Client: The target is LuxU from Aliivibrio, with this sequence: MSQYVNQIAVNQLMQEVGDENIPVLFGIFCDELDDFIGALSSHPEIDKVREISHCLKSSAGSFGADKLAKMAIHIEEKAKQKQEKWVERNISEFVDIARQTEMAYRELLLK

The starting antibody Fv is: VH: QITLKESGPTLVKPTQTLTLTCTFSGFWKYLPYNNPSWIRQPPGKALEWLALIDDDGDESNNPSLKSRLTVTKDTSKNQVVLTMTNMDPVDTATYYCARSGFTHYFRYWGQGTLVTVSS VL: DIQMTQSPSSLSTSVGDRVTITCRASQGINSRLAWYQQKPGKAPKLLIYEASNLASGVASRFSGSGSGTDFTFTISSLQPEDVATYFCQQTLNYSWTFGQGTKLEIK

A model of the two together, with the target as the first chain:
């Protein structure tokens, strides 16, 4: 779980938005991860994968989800290069990292 | 708290141009997608997706209405503006702004604004 | 456009009953389907996404199933606060078409 959450980045976000706003913000992030996981799991075309990974790169980076952000960068690069078979082979790992990230952030909401 | 709110006229005459503004407030700057969609619902009828404008400034419009729709974005005001030309009584509907992630499961909705088109 | 057809168009049943509403897509949409609840004068509320996943904060009596073209929405035990119009939406292809809705009433 801790490998999915950069606690330093989360602490900085808490300072910027206030502790009372973090549950709302993390809830929104987790809801968006649900949306992306659904889209990635539906065997999307390569252009759709590029769009999803582009969005996740930015969202995950903003929330301190560094492992997810790094994976999204790599997937986006391969999707831009139209490496369809590579993306197909790696999309389940992308989905798994996204699921583990969501679990970690939902666990933070319970504390 | 994240909120979306529609504003604009509630009565429009046939042939006039409708301009609606969606204002979003809260922590939107921490979310990379501040590109709500416009969706309308005629009384007693199905919802109809109209348009959005993404972070890159690219519009997507419902093909059946494309020639009548323009969407603009003012990021400094946290606003998205829908312009719909040549209004007709059949365009009478509640107009919503709604936000989804990129996948268009619309999780966040404004309260809606009823626009009546009549002489 | 992908047409979304719901059945039935309206339904009247008793508190505690099982409610089933179906949605059919004019072509395959995998699991890219959502279900919404809309009460009079209110904006729609997302209940189910990706055919079968409950949205956050949604009661467990709501469920969805299906893939491809045929989808089912179920309320396991109808409650008085479930009086609303329910409708599906496909999110596979632009322009995200919605079903016409099913009005649910209590006898």
């Amino acid at each position: 779980m801790s490998q999915y959450v950069n606690q330093i980045a989360v602490n900085q976000l808490m300072q910027e938005v206030g502790d009372e706003n973090i549950p709302v913000l993390f809830g929104i992030f987790c809801d968006e991860l649900d949306d992306f996981i659904g889209a990635l799991s539906s065997h999307p075309e390569i252009d759709k994968v590029r769009e999803i990974s582009h969005c996740l790169k930015s969202s995950a980076g903003s929330f301190g989800a560094d492992k997810l952000a790094k994976m999204a960068i790599h997937i986006e690069e391969k999707a831009k290069q139209k490496q369809e078979k590579w993306v197909e082979r790696n999309i389940s790992e992308f989905v798994d990292i996204a699921r583990q990230t969501e679990m970690a952030y939902r666990e933070l909401l319970l504390k | 708290q994240i909120t979306l709110k529609e504003s604009g006229p509630t009565l429009v005459k046939p042939t006039q141009t409708l301009t609606l503004t969606c204002t979003f407030s809260g922590f939107w700057k921490y979310l990379p997608y501040n590109n709500p969609s416009w969706i309308r619902q005629p009384p007693g009828k199905a919802l109809e997706w109209l348009a959005l404008i993404d972070d890159d400034g690219d519009e997507s419009n419902n093909p059946s209405l494309k020639s009548r729709l323009t969407v603009t974005k003012d990021t400094s005001k946290n606003q998205v503006v829908l312009t719909m030309t040549n209004m007709d009584p059949v365009d009478t509907a509640t107009y919503y702004c709604a936000r989804s992630g990129f996948t268009h499961y619309f999780r966040y909705w404004g309260q809606g604004t009823l626009v009546t088109v009549s002489s | 456009d992908i047409q979304m057809t719901q059945s039935p168009s309206s339904l009247s049943t008793s508190v505690g009953d099982r409610v089933t509403i179906t949605c059919r897509a004019s072509q395959g949409i995998n699991s890219r389907l959502a279900w919404y609840q809309q009460k009079p004068g209110k904006a729609p509320k997302l209940l189910i996404y990706e055919a079968s996943n409950l949205a956050s904060g949604v009661a467990s009596r709501f469920s969805g199933s299906g893939s491809g073209t045929d989808f089912t929405f179920t309320i396991s035990s109808l409650q008085p606060e479930d009086v609303a119009t329910y409708f599906c939406q496909q999110t596979l292809n632009y322009s995200w078409t919605f079903g016409q809705g099913t009005k649910l009433e209590i006898k």

How does it sit?

Consultant: Every structure and binding effect here comes from computation, not from measurement. Numbering runs sequentially along each chain; antibody residues carry VH or VL, and all others are LuxU's.

The Fv lies across target helices. In CDR-H1, VH Phe27, VH Tyr30 and VH Leu31 cover a hydrophobic patch including Val17, Leu25 and Ile28. In CDR-H3, VH Phe102 nestles among Phe36, Lys48, Glu51, Ile52 and Cys55. An acidic stretch, Asp31, Glu32, Asp34 and Asp35, meets VH Arg99, VH Arg107 and VL Tyr49. This design is our initial parent sequence.

Client: What happens in the opening round, with VH Tyr105His and VL Arg32Thr?

Consultant: The pair is predicted to be neutral, so the parent sequence stays. VH His105 hydrogen-bonds to Asp35, which the tyrosine only grazes, while VL Thr32 gives up faint contact with Ala39 and Ser42. These changes may be minor or may cancel.

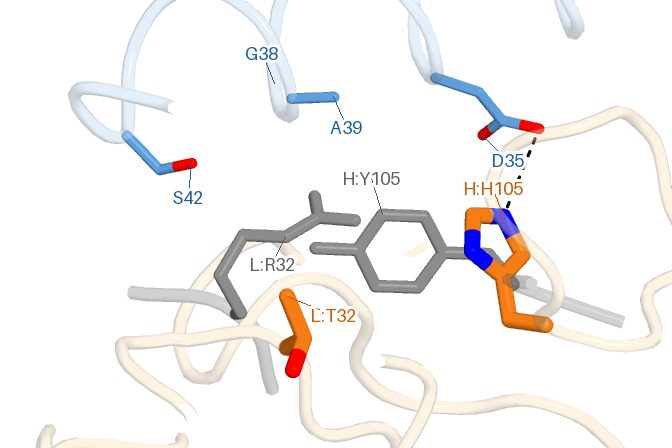
VH Tyr105His and VL Arg32Thr near Asp35, Ala39 and Ser42, with old side chains gray, new ones orange and target residues blue. Here and below, any dashes link polar atoms that lie close in one sampled model; a bond that most other predictions lack is treated as absent in the text.

Client: And VL Asn53Lys with VL Asn93Glu?

Consultant: This variant comes out ahead in the prediction and becomes the parent sequence. In CDR-L2, VL Lys53 forms a salt bridge with Asp34, where the asparagine has no lasting contact. VL position 93 stays off the target. The charge pairing is a plausible cause, though neither swap is tested alone.

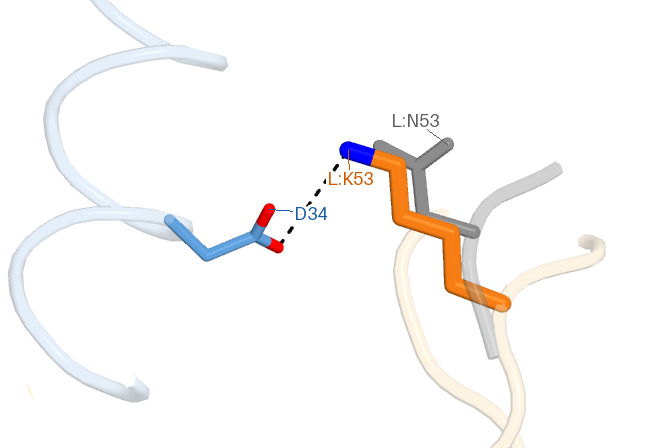
VL Asn53Lys beside target Asp34.

Client: How about VH Leu31Ile and VH Phe102Gly?

Consultant: Together they are predicted to be damaging. VH Ile31 keeps Ile28 and adds Phe63, but glycine replaces the ring's packing against Phe36, Ile52 and their neighbours with just a backbone hydrogen bond to Lys48. The Fv shifts, possibly because that space is left unfilled.

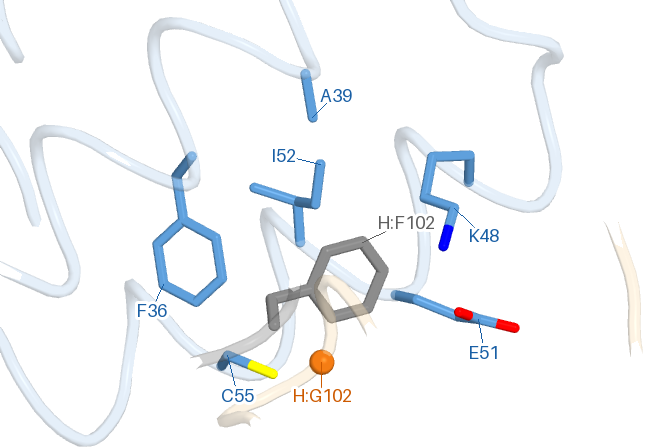
VH Phe102Gly among target Phe36, Lys48, Glu51 and Ile52.

Client: What of VH Tyr30Arg with VL Tyr49Gly?

Consultant: That is expected to be a weaker binder. In the parent sequence, VH Tyr30 lies against Leu13, Val17, Leu25 and Phe63, and the framework residue VL Tyr49 hydrogen-bonds to Asp34. The variant cannot be placed reliably, so its contacts are unknown. A charge in a greasy patch or the missing VL ring could each hurt.

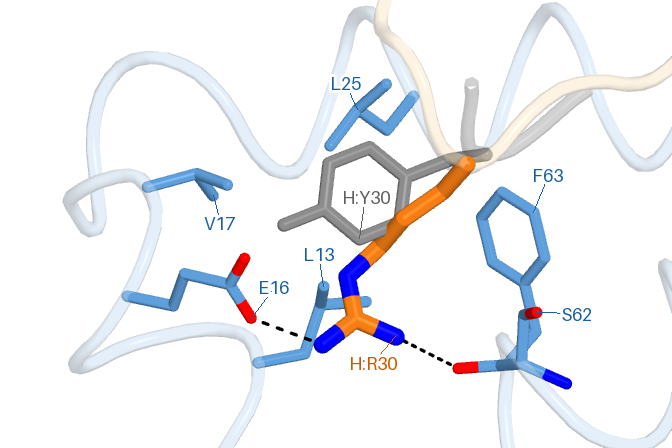
VH Tyr30Arg by target Leu13, Val17, Leu25 and Phe63.

Client: What does the round with VH Pro32Ser and VL Asn30Asp give?

Consultant: It is predicted to be strongly advantageous, and both swaps join the parent sequence. The CDR-H1 proline rests on Glu32, Phe36 and Ser59; serine instead sits against Cys55 and hydrogen-bonds to its backbone, which proline's side chain cannot do. Elsewhere, VH Tyr33 regains Cys55 and VH Asp56 pairs with Arg50. VL position 30 makes no stable contact either way, so the serine seems the likelier contributor, without being isolated.

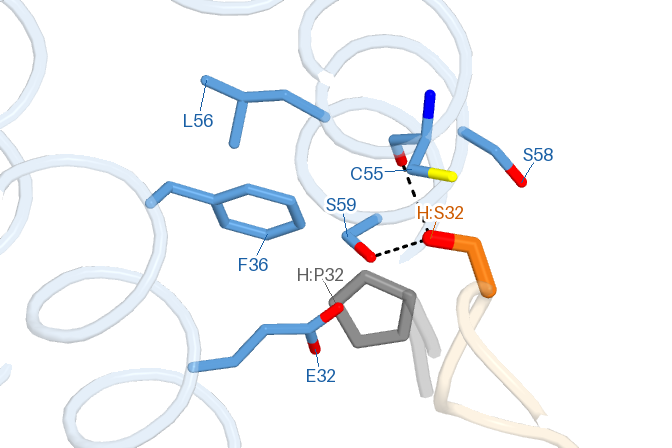
VH Pro32Ser near target Glu32, Phe36, Cys55 and Ser59.

Client: And VH Ser32Thr with VH His104Lys?

Consultant: They fall far behind in the prediction. Threonine keeps the bond to Cys55 and also touches Ser59, while lysine loses the histidine's slight contact with Asp35. The salt bridge to Arg50 disappears. The extra methyl might crowd the site, but the contacts hardly explain so large a drop.

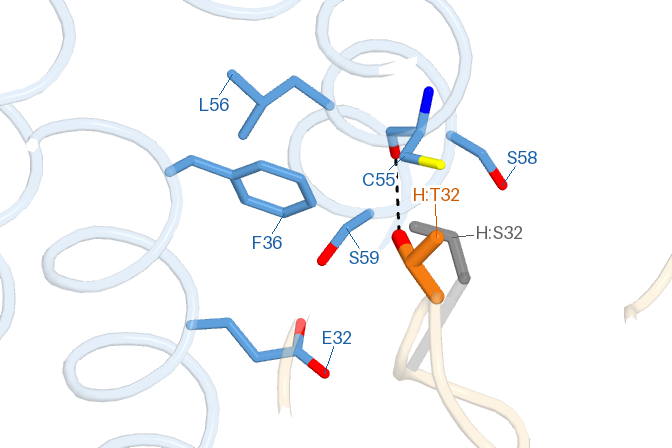
VH Ser32Thr near target Cys55 and Ser59.

Client: What about VH Asp56Ser and VL Ser95Pro?

Consultant: These are predicted to be tolerated, with no gain, so neither is kept. In CDR-H2, serine sheds both the attraction to Arg50 and a like-charge approach to Glu51, which may offset each other. VL position 95 stays clear of LuxU.

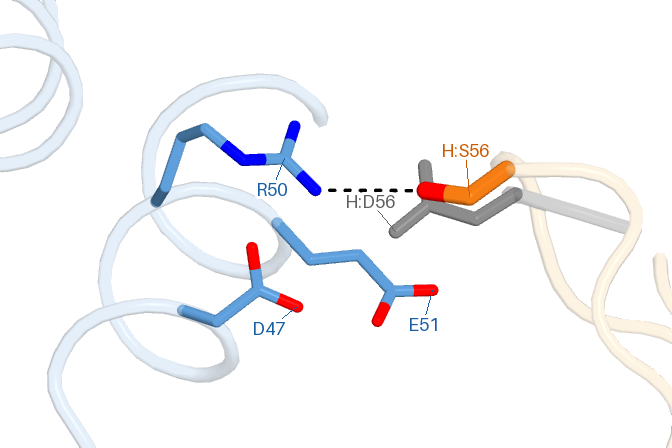
VH Asp56Ser beside target Asp47, Arg50 and Glu51.

Client: How do VH Asp58Asn and VH His104Gly fare?

Consultant: The prediction has them as deleterious. Neither new residue engages LuxU, and of the old ones only the histidine brushes Asp35. Yet VH Ser32 loses its bond to Cys55, suggesting an indirect effect on loop shape.

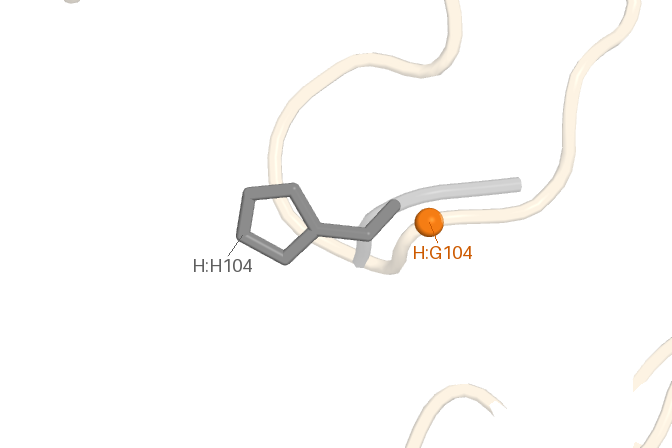
VH His104Gly, with no target residue close enough to draw.

Client: And VH Gly101Asn with VH His104Tyr?

Consultant: A much weaker binder is expected. Where glycine only skims Asp35, asparagine hydrogen-bonds to it and presses on Phe36; the tyrosine finds no partner. The Fv moves, and CDR-H1 loses contacts with Val24 and Cys55 while making others. Added bulk in CDR-H3 may disturb the overall fit.

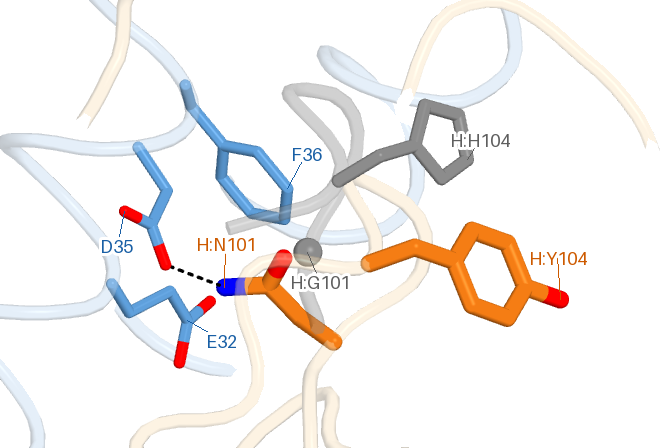
VH Gly101Asn and VH His104Tyr near target Glu32, Asp35 and Phe36.

Client: What comes of VH Phe102Leu and VL Tyr49His?

Consultant: The combination is predicted to be severely damaging. Histidine preserves the tyrosine's contacts with Asp34. Leucine still reaches Phe36, Ile52 and Cys55, but loses Ala39, and its backbone bonds to Lys48 instead of Asp35. VH Ser32 also trades its Cys55 bond for Glu32. Perhaps leucine seats the loop differently from a flat ring.

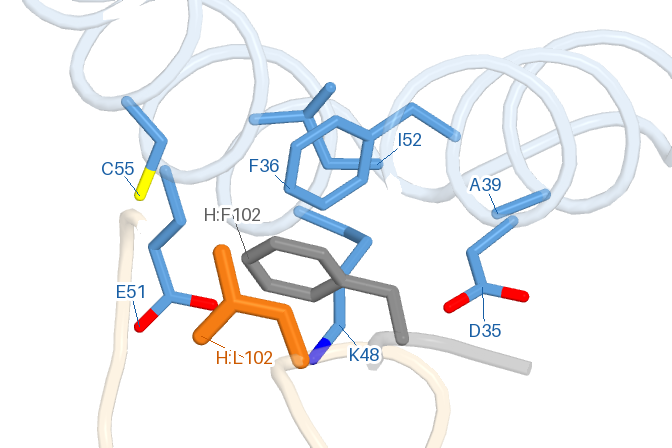
VH Phe102Leu among target Asp35, Phe36, Ala39 and Ile52.

Client: What about a round of VH Tyr30Phe and VH Asn35Leu?

Consultant: It comes out behind in the prediction. Without the hydroxyl, the ring holds Leu25 and Phe63 but no longer Leu13 or Val17, and salt bridges to Arg50 and Asp34 lapse elsewhere. VH position 35 has no steady contact before or after, though it could affect how the loop is supported.

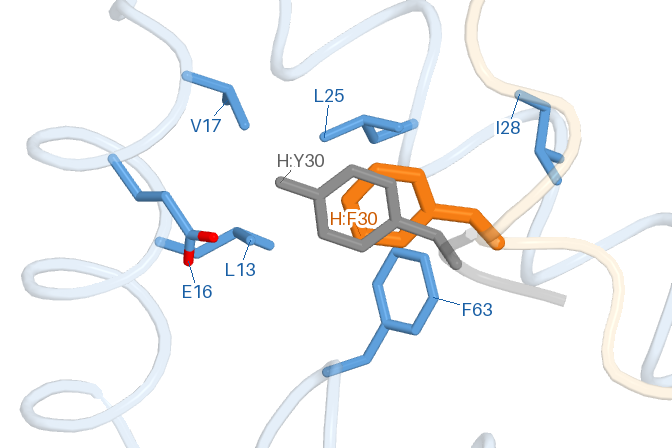
VH Tyr30Phe by target Leu13, Val17, Leu25 and Phe63.

Client: And VH Phe102Tyr with VL Tyr49Ala?

Consultant: Those swaps are predicted to be highly deleterious. No dependable arrangement emerges, so I can only reason from the parent sequence. A hydroxyl may fit poorly near Phe36 and Ile52, and alanine cannot supply the side-chain hydrogen bond to Asp34.

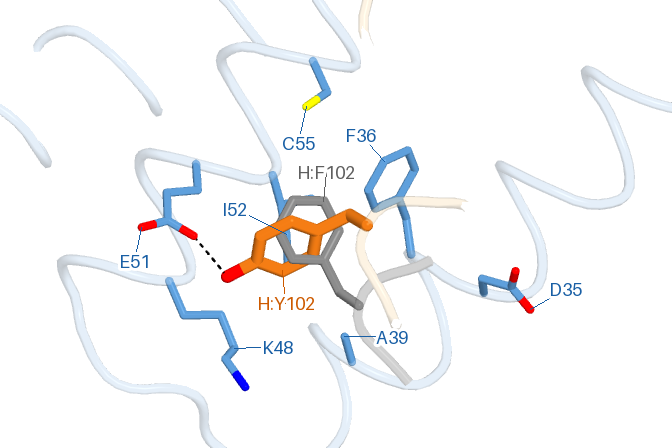
VH Phe102Tyr with target Phe36, Ile52 and Cys55.

Client: How about VH Gly101Ser and VH Phe102Val?

Consultant: This variant is expected to bind more weakly. Serine picks up Phe36, but valine, while retaining Glu51, Ile52 and Cys55, misses the ring's contacts with Phe36 and Ala39. The Fv shifts, and valine is probably too short to span the site.

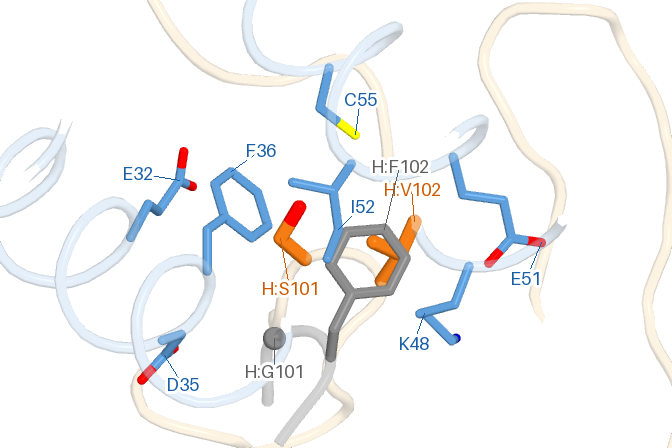
VH Phe102Val and VH Gly101Ser near target Phe36, Lys48 and Ile52.

Client: What of VH Phe102His with VL Arg32Ser?

Consultant: The prediction puts them far behind. There is no trustworthy model of their contacts. The arginine only grazes Ser42, whereas the phenylalanine is closely surrounded, so I suspect the smaller, more polar histidine suits that site badly.

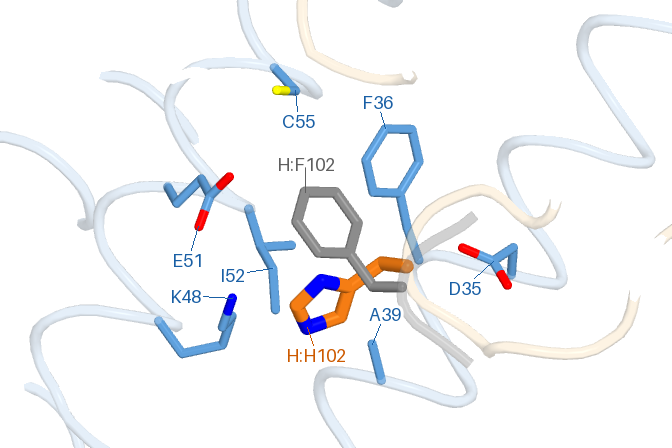
VH Phe102His, laid onto the parent sequence's pose, among target Phe36, Ile52 and Cys55.

Client: And VH Phe27Ile with VH Tyr30His?

Consultant: They are predicted to be very damaging. Isoleucine keeps Leu25 and gains Val17 but lets go of Asn21, Val24 and Ile28. Histidine retains only Leu13 of the tyrosine's partners. Thinner coverage of the hydrophobic patch is the likely cost.

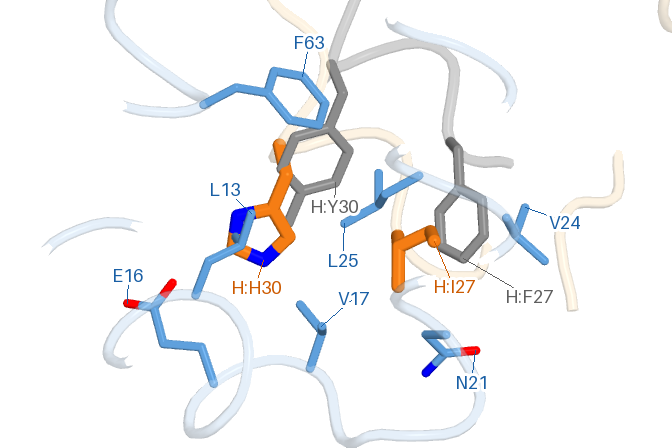
VH Tyr30His and VH Phe27Ile by target Leu13, Val17, Val24 and Leu25.

Client: What do VH Phe27Trp and VH Leu31Asn do?

Consultant: They are expected to give a far weaker binder. Tryptophan gains Val17 at the expense of Val24 and Ile28. Asparagine stays on Ile28 and hydrogen-bonds to Glu32 rather than resting against it, while VH Tyr33 leaves Cys55. The new bond may not repay the lost nonpolar packing.

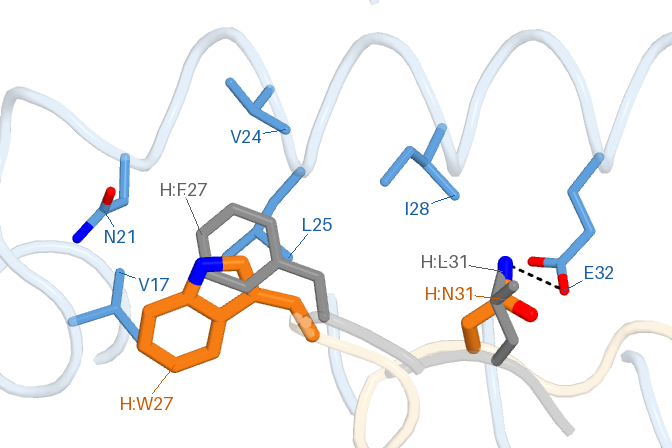
VH Phe27Trp and VH Leu31Asn near target Val17, Val24, Ile28 and Glu32.

Client: And VH Leu31Phe with VH Phe102Leu?

Consultant: This pair is predicted to be deleterious. VH Phe31 adds Phe29, Ser59 and Phe63 to its neighbours, but VH Leu102 again loses Ala39 and the backbone bond to Asp35. The Fv moves and VH Ser32 releases its bond to Cys55, so the extra contacts apparently fail to compensate.

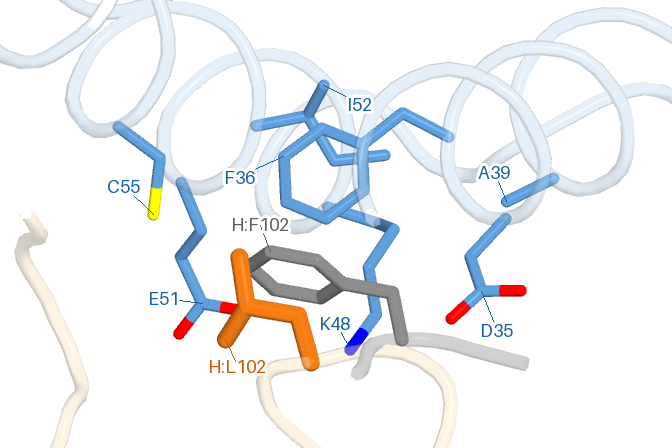
VH Phe102Leu beside target Asp35, Phe36, Ala39 and Lys48.

Client: Which design is best overall?

Consultant: The one carrying VH Pro32Ser, VL Asn30Asp, VL Asn53Lys and VL Asn93Glu. It is predicted to be far ahead of the start, with moderate confidence in its interface. Its sequence is: VH: QITLKESGPTLVKPTQTLTLTCTFSGFWKYLSYNNPSWIRQPPGKALEWLALIDDDGDESNNPSLKSRLTVTKDTSKNQVVLTMTNMDPVDTATYYCARSGFTHYFRYWGQGTLVTVSS VL: DIQMTQSPSSLSTSVGDRVTITCRASQGIDSRLAWYQQKPGKAPKLLIYEASKLASGVASRFSGSGSGTDFTFTISSLQPEDVATYFCQQTLEYSWTFGQGTKLEIK

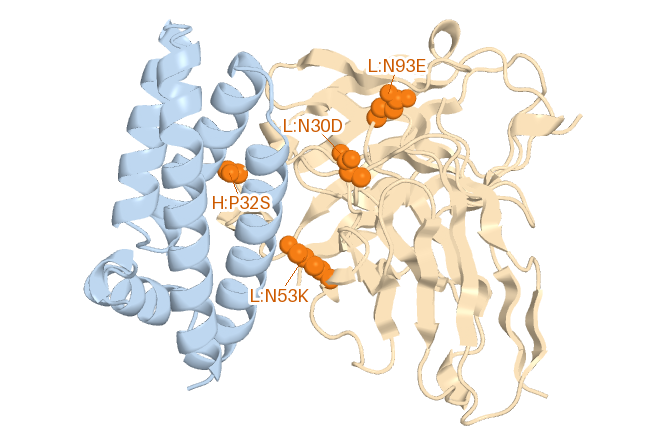
The whole final complex, with LuxU pale blue, the Fv pale orange and side chains that differ from the start as orange spheres.

Client: So what does LuxU want from a binder?

Consultant: Since the swaps come in pairs, single-position preferences are inferences. The predictions favor phenylalanine at VH 102, between Phe36 and Ile52, and VH Phe27, VH Tyr30 and VH Leu31 over the hydrophobic patch around Leu25 and Ile28. At VH 32 they favor serine, a small hydrogen-bond donor for the Cys55 backbone.

Along the acidic stretch, they favor donors and positive charge: VH Thr103 at Asp35, and VL Tyr49 and VH Arg107 at Asp34. VL Lys53 may help, though its salt bridge is not among the final contacts.

They disfavor variants that shrink VH Phe102 or make it more polar, add polarity over the hydrophobic patch, enlarge VH Gly101 or VH Ser32, or replace VH His104. Keeping both hydrophobic sites seated appears to matter more than adding contacts.